The target is a bacterial polymerase beta nucleotidyltransferase domain-containing protein: MRPPISNEVVDQEIGKAVDFLSHWPGVRRIWLFGSAAKGRRLDWRSDLDFAVEGMSSNERYRAWSELDERMRIPIDLVLLETADPAVRAEVLRWGKLLYEA

The starting antibody Fv, numbered sequentially along its heavy (H:) and light (L:) chains, with target residues left unprefixed below: VH: DVQLQESGPSLVKPSQTLSLTCSVTGDSITSDRWSWIRKFPGNRLEYMGYVSYGEYAYYNPSLKSRISITRDTSKNQYYLDLNSVTTEDTATYYCANYAGLYWGQGTLVTVSA VL: DIVLTQSPATLSVTPGNSVSLSCRASQSIDIPPHWYQQKSHESPRLLIKYASELMSGIPSRFSGSGSGTDFTLSINSVETEDFGMYFCQQKQKNSATFGGGTKLEIK

Co-folded model of the target and the binder:
């Protein structure tokens, strides 16, 4: 039986992601969204979903890949400026703001 | 300096489970994700999957029903179990960290009656 | 499913000449592929990340390029130590696959 991901581990991973993304050139704001932002307990198939504002659109894939290699939990990374309207609305309405420059 | 070493049997019979161990030194296995990759006799590489903390794992869909990757943090080891093997599972098996920076030397496993 | 097709399967070259190895993705990929070298009796070695970024310690005669679906590994003035297998790898969210490989051998 596989236990759920502990809240301490999730918080550590969120902290790593914020530390990494906040030092990426141009990043002004960072949100957590999706299941973790809604307070759902993460399990072994869950992702951490991050949105950022200010990153150049041609850098998203590299930022994701570099962050993913540092993380113990799989992650998603979206740019708020280019996200689908539904995703953008979810982030702005239900997301947790983690960082603002 | 991080080092990885594969160990296990070199010969497995069809229908049995192939079980391998990767021993990691120079870093704690709790700090990274850890992969298995195999190389077939035709020089084709296949990414098999990885394991992380809390026994979280990713498996290649082509292997999903047969593969298990687990770890033992007290021994600083992680493991591959591949069930119901056939001769087509004959390959050199490698352990590596998720980023692909550190690799074991590989171990040849032959599946033969 | 993202399939990487490498060509040619085998490339014979005289040391000192230059070569290019092709990797084509079945669809456009967000994260450009990585390149690995595997010499005889050795483990794979990461050469290039993100199509074009050389890893530390890799000789400058290696370079990579490409975008979309078409990617190339180039070796200027091949040396005898360069013979072996070359693999491209794509690594997207929930997907990691290798190309079929190109064997670089002495002519």
């Amino acid at each position: 039986m596989r236990p759920p991901i502990s809240n301490e581990v999730v918080d550590q991973e969120i902290g790593k992601a914020v530390d990494f993304l906040s030092h990426w050139p141009g990043v002004r704001r960072i949100w957590l969204f999706g299941s973790a932002a809604k307070g759902r307990r993460l399990d072994w198939r869950s992702d951490l979903d991050f949105a950022v504002e200010g990153m150049s659109s041609n850098e998203r894939y590299r930022a994701w890949s570099e962050l993913d290699e540092r993380m113990r939990i799989p992650i998603d990374l979206v740019l708020l400026e280019t996200a689908d309207p539904a995703v953008r609305a979810e982030v702005l309405r239900w997301g947790k703001l983690l960082y603002e420059a | 300096d991080v080092q990885l070493q594969e160990s296990g049997p070199s010969l497995v019979k069809p229908s049995q489970t192939l079980s391998l161990t990767c021993s990691v030194t120079g870093d704690s296995i709790t700090s990274d994700r850890w992969s298995w990759i195999r190389k077939f006799p035709g020089n084709r590489l296949e990414y098999m999957g990885y394991v992380s903390y809390g026994e979280y794992a990713y498996y290649n869909p082509s292997l999903k029903s047969r593969i298990s990757i687990t770890r033992d943090t007290s021994k600083n080891q992680y493991y591959l179990d591949l069930n119901s093997v056939t001769t087509e599972d004959t390959a050199t098996y490698y352990c590596a960290n998720y980023a692909g920076l550190y690799w074991g030397q590989g171990t040849l496993v032959t599946v033969s009656a | 499913d993202i399939v990487l097709t490498q060509s040619p399967a085998t490339l014979s070259v005289t040391p000192g000449n230059s070569v290019s190895l092709s990797c084509r993705a079945s669809q456009s990929i967000d994260i450009p592929p990585h390149w690995y070298q595997q010499k005889s009796h050795e483990s794979p070695r990461l050469l290039i990340k993100y199509a074009s970024e050389l890893m530390s310690g890799i000789p400058s005669r290696f370079s990579g390029s490409g975008s979309g679906t078409d990617f190339t590994l180039s070796i200027n003035s091949v040396e005898t130590e360069d013979f072996g297998m070359y693999f491209c790898q794509q690594k997207q969210k929930n997907s990691a696959t290798f190309g079929g490989g190109t064997k670089l051998e002495i002519k």

All structures and binding effects here are model predictions, not experimental findings.

## Design 1: H:D32G

Put simply, H:D32G is predicted to make the binder stick far less tightly. H:D32, in CDR-H1, only grazes target E69, yet with glycine the complex has no reliable pose. So faint a contact doesn't explain the loss, though glycine's flexibility might unsettle the loop. The starting design remains the incumbent.

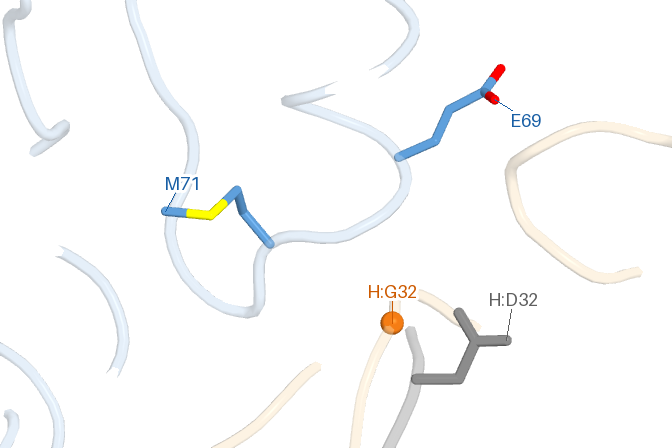
H:D32G near target E69 and M71, with the old side chain gray, the new one orange and target residues blue. Here and below, any dashes link polar atoms that lie close in one sampled model; the text goes by what most predictions agree on, which may be fewer bonds.

## Design 2: L:K49I

With L:K49I, the binder is expected to bind less readily. L:K49 is a framework residue that forms salt bridges with E66 and E69 on a target helix. Isoleucine has no charge to offer these carboxylates, which probably accounts for the drop, and the model cannot place the variant with confidence. The lysine stays.

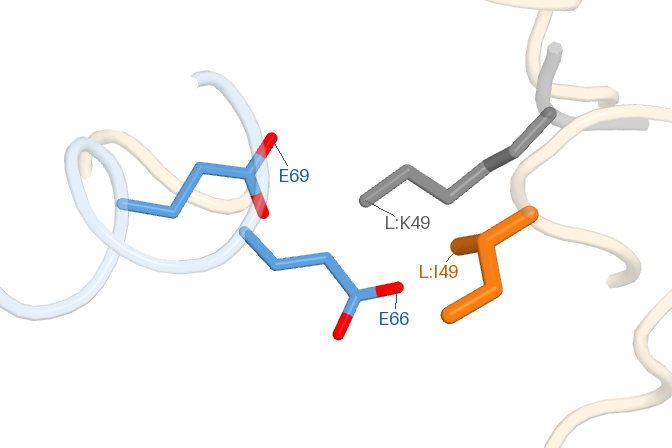
L:K49I beside target E66 and E69.

## Design 3: H:R33Q

Compared with the incumbent, H:R33Q produces much looser predicted binding. H:R33, in CDR-H1, makes a salt bridge with D68 and hydrogen bonds to the backbone of D68 and M71. Glutamine can donate hydrogen bonds, but it is shorter and neutral, and no dependable pose emerges. Arginine's reach and charge both seem useful at the end of this helix, so it stays.

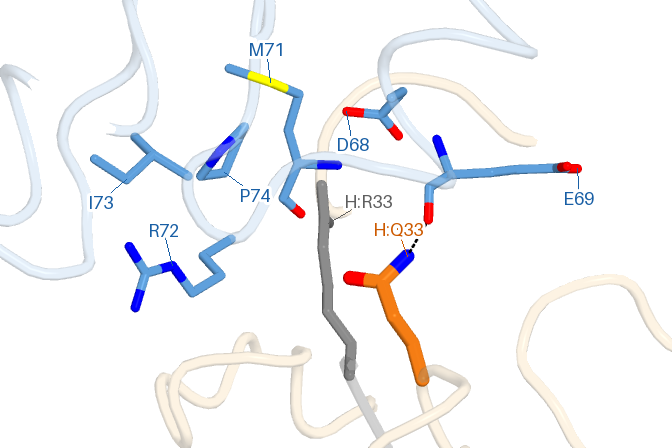
H:R33Q with target D68, E69 and M71 through P74.

## Design 4: H:D32G + H:A57I

Relative to the incumbent, H:D32G + H:A57I makes a better predicted binder. Position H:32 trades its light touch on E69 for equally light ones on M71 and R72. In CDR-H2, neither H:A57 nor H:I57 holds a steady target contact. L:Y50 gains packing on Y61 while L:I31 loses it, H:Y53 leaves I5, and H:Y98 loses its hydrogen bond to D68.

These contacts don't explain the gain. Since H:D32G alone fares badly, the isoleucine appears to compensate, perhaps through loop shape, but it is never tested by itself. Both mutations enter the incumbent.

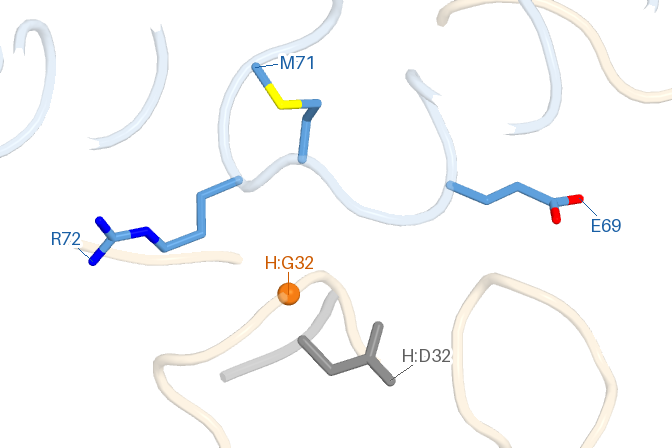
H:D32G near target E69, M71 and R72.

## Design 5: H:G32S + L:N94L

The prediction for H:G32S + L:N94L is strongly affinity-reducing. Both original residues sit at the fringe of the interface, with H:G32 brushing M71 and R72, and L:N94 in CDR-L3 brushing P74. The variant has no trustworthy pose. Those faint contacts offer little explanation, and either mutation could be responsible. Neither is kept.

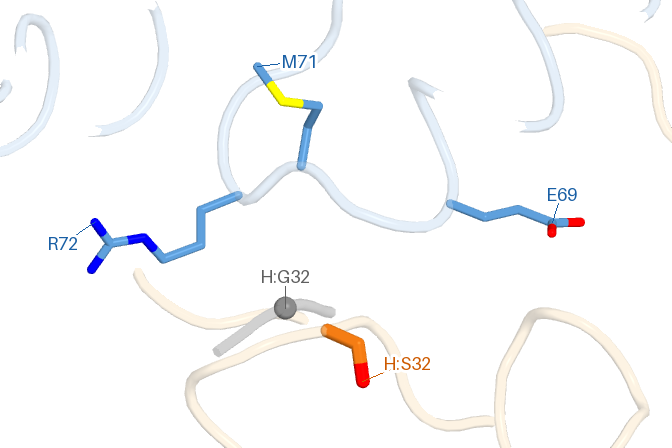
H:G32S near target E69, M71 and R72.

## Design 6: H:Y53F + L:I31L

H:Y53F + L:I31L makes the binder stick much less tightly in the model. In the incumbent, H:Y53 in CDR-H2 rests against V9, and L:I31 in CDR-L1 against W64 and S65. One mutation removes a hydroxyl and the other moves a side-chain branch point. Conservative as both look, the pose becomes uncertain, and the blame cannot be divided. The incumbent stands.

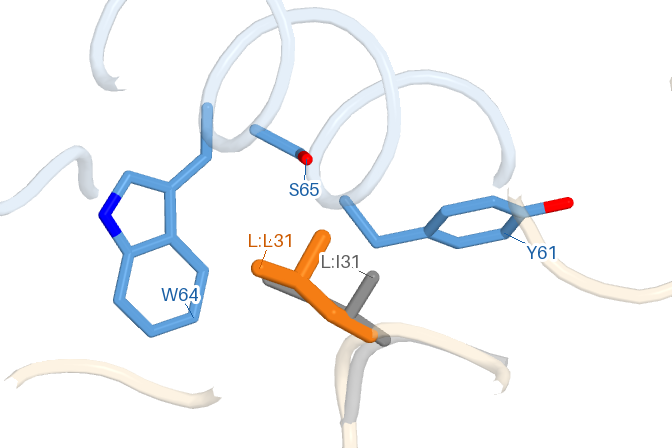
L:I31L, laid onto the earlier design's pose, with target Y61, W64 and S65.

## Design 7: H:Y98W

Given H:Y98W, the binder is predicted to bind more readily. In CDR-H3, the incumbent's H:Y98 lies against E69. Tryptophan keeps that packing and adds a hydrogen bond to D68, restoring a link lost in design 4. Meanwhile, H:Y56 gains packing on I5 and I73 and gives up R45.

Indole offers a broad face and an NH donor, which plausibly suits two neighboring acidic residues: it can lie on one and bond to the other. H:W98 is carried forward.

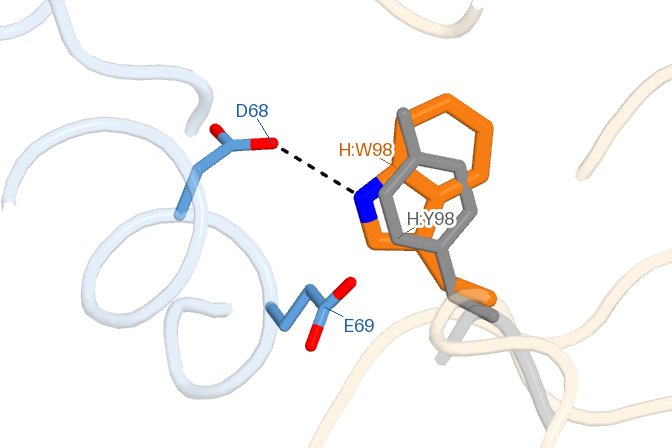
H:Y98W beside target D68 and E69.

## Design 8: H:Y53T

Against the incumbent, H:Y53T produces tighter computed binding. The tyrosine packs on V9, whereas the smaller threonine sits against R72. H:R33 picks up P74, although H:Y56 loses I73 and L:Q92 loses W64. A large ring is evidently unnecessary here, and a compact side chain may let CDR-H2 settle more comfortably against the target loop around R72. H:T53 joins the incumbent.

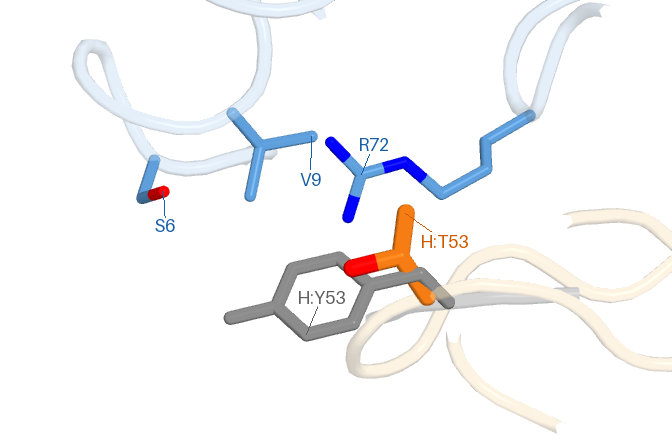
H:Y53T with target S6, V9 and R72.

## Design 9: H:A99G

Relative to the incumbent, H:A99G makes a poorer predicted binder. H:A99 in CDR-H3 packs against E69, and glycine only skims it. The methyl group probably supplies a small but useful contact, and removing it may also make the loop more flexible. Alanine is retained.

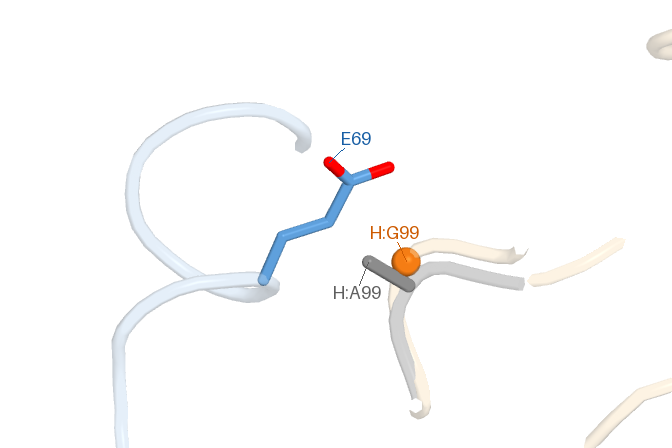
H:A99G beside target E69.

## Design 10: H:W98R

H:W98R comes out as sharply affinity-reducing in the prediction. The tryptophan hydrogen bonds to D68, but arginine finds no lasting target contact. H:I57 also loses the packing on R2 that it has acquired by this point.

A cation near D68 and E69 sounds attractive, but H:R33, L:K49 and L:K91 already serve this acidic patch. Together with the tyrosine result, this suggests that H:98 needs a rigid aromatic surface more than another charge. Tryptophan stays.

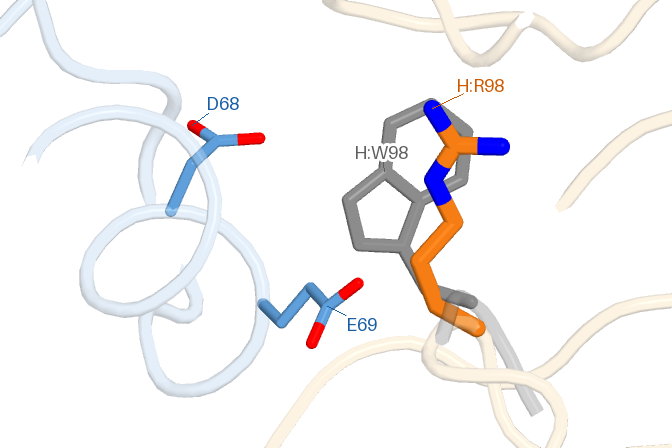
H:W98R beside target D68 and E69.

## Design 11: H:G32P + L:K91L

In short, H:G32P + L:K91L is expected to make the binder stick far less tightly. H:G32 only brushes R72, while L:K91 in CDR-L3 forms a salt bridge with E69. The variant cannot be placed reliably. Leucine removes the charge and proline restricts the CDR-H1 backbone, so either could do the damage. Both are discarded.

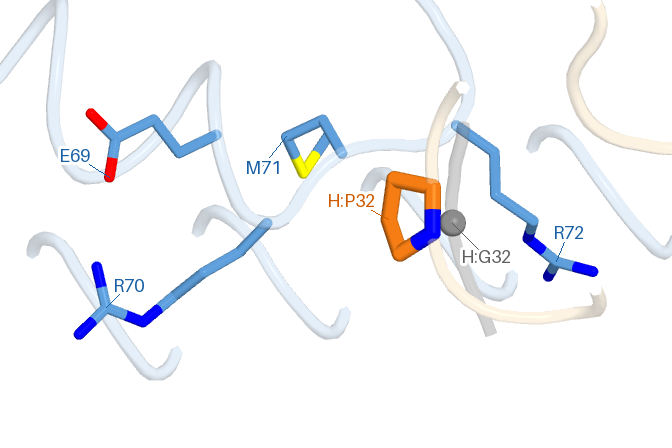
H:G32P with target E69, R70, M71 and R72.

## Design 12: H:G100L + L:I31V

With H:G100L + L:I31V, the modelled binder binds more readily. Position H:100 in CDR-H3 has no steady target contact before or after. At L:31, packing shifts from W64 and S65 with isoleucine to Y61 and W64 with valine. H:Y56 regains I73 and moves a hydrogen bond from the backbone of W44 to that of D43, and H:W98 adds packing on D68. H:R33 loses P74, and L:D30 loses W64.

Valine may fit the aromatic pair more neatly, and leucine may steady CDR-H3 indirectly, but neither effect is isolated. Both mutations are carried forward.

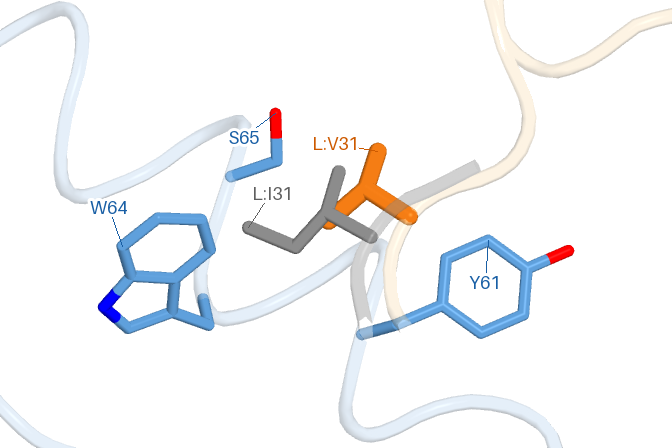
L:I31V with target Y61, W64 and S65.

## Design 13: H:E55N + L:Y50R

Compared with the incumbent, H:E55N + L:Y50R produces far looser predicted binding. H:E55 in CDR-H2 lies against R2 and P3. L:Y50 in CDR-L2 covers Y61, R62, S65 and E66, and hydrogen bonds to S65 and E66. The variant gives up an acid near R2 and a well-connected ring on the helix, and has no convincing pose. This design cannot separate the two effects, and neither mutation is kept.

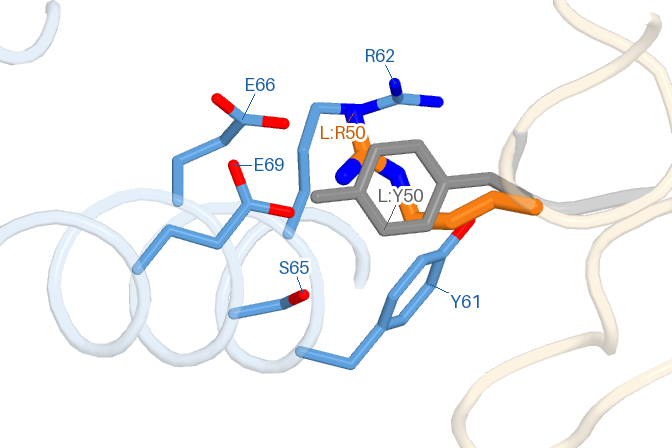
L:Y50R, laid onto the earlier design's pose, with target Y61, R62, S65, E66 and E69.

## Design 14: L:Y50K

Relative to the incumbent, L:Y50K makes a much poorer binder in the model. Tyrosine's packing across Y61, R62, S65 and E66 and its hydrogen bonds give way to an uncertain pose. Lysine could in principle pair with E66, but it lacks a flat face and brings positive charge close to R62. The same reasoning fits arginine in design 13, although the role of H:E55N there remains open. L:Y50 stays.

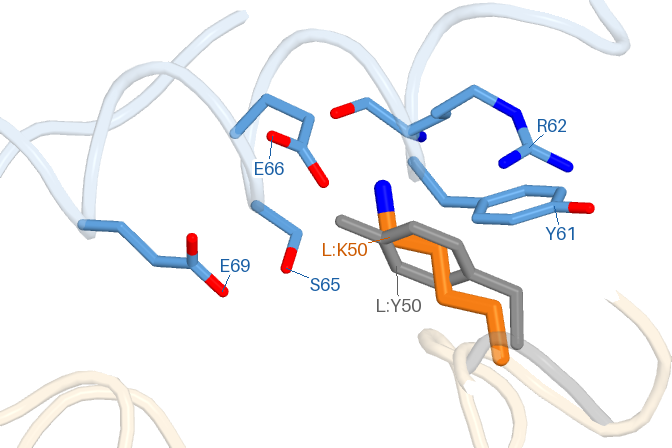
L:Y50K, laid onto the earlier design's pose, with target Y61, R62, S65, E66 and E69.

## Design 15: L:K49P

The computed effect of L:K49P is affinity-reducing. The salt bridges to E66 and E69 disappear, and proline makes no steady contact in their place. Neighboring L:Y50 loses its packing on Y61 and its hydrogen bond to E66, while L:K93 gains packing on P74. As with isoleucine, the missing charge is the likely cause, and proline may also distort the backbone leading into CDR-L2. The incumbent is unchanged.

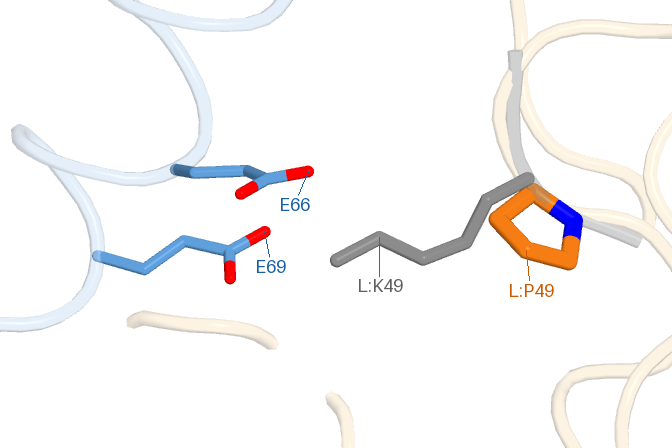
L:K49P beside target E66 and E69.

## What this target wants

The best overall is design 12, carrying H:D32G + H:Y53T + H:A57I + H:Y98W + H:G100L + L:I31V. It is predicted to bind far better than the start, with a confidently modelled interface.

Its sequence: VH: DVQLQESGPSLVKPSQTLSLTCSVTGDSITSGRWSWIRKFPGNRLEYMGYVSTGEYIYYNPSLKSRISITRDTSKNQYYLDLNSVTTEDTATYYCANWALLYWGQGTLVTVSA VL: DIVLTQSPATLSVTPGNSVSLSCRASQSIDVPPHWYQQKSHESPRLLIKYASELMSGIPSRFSGSGSGTDFTLSINSVETEDFGMYFCQQKQKNSATFGGGTKLEIK

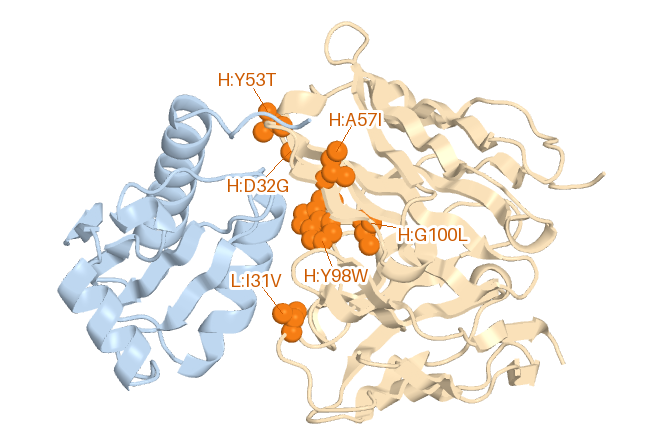
The whole final complex, with the target pale blue, the binder pale orange and side chains that differ from the start as orange spheres.

The predictions favor long, basic side chains facing the target's acidic helix residues: H:R33 at D68, and L:K49 at E66 and E69. L:K91, which ends up paired with D68, fits this pattern but is never mutated alone. Alongside those charges, they favor aromatics that both pack and hydrogen bond, namely L:Y50 across Y61 to E66 and H:W98 at D68 and E69. Compact residues do well at H:T53 against R72 and H:A99 against E69.

Other contacts have no separate test behind them. L:V31 meets Y61 and W64, H:Y56 packs among I5, W44, I73 and P74, and H:E55 and H:I57 lie against R2. Salt bridges link L:D30 to R60, L:E53 to R62, and L:K93 to D47 and D76.

The predictions argue against neutralizing H:R33 or L:K49, replacing L:Y50 or H:W98 with a cation, and trimming H:A99 to glycine. They also favor keeping H:G32 together with H:I57, since that glycine fares badly without it.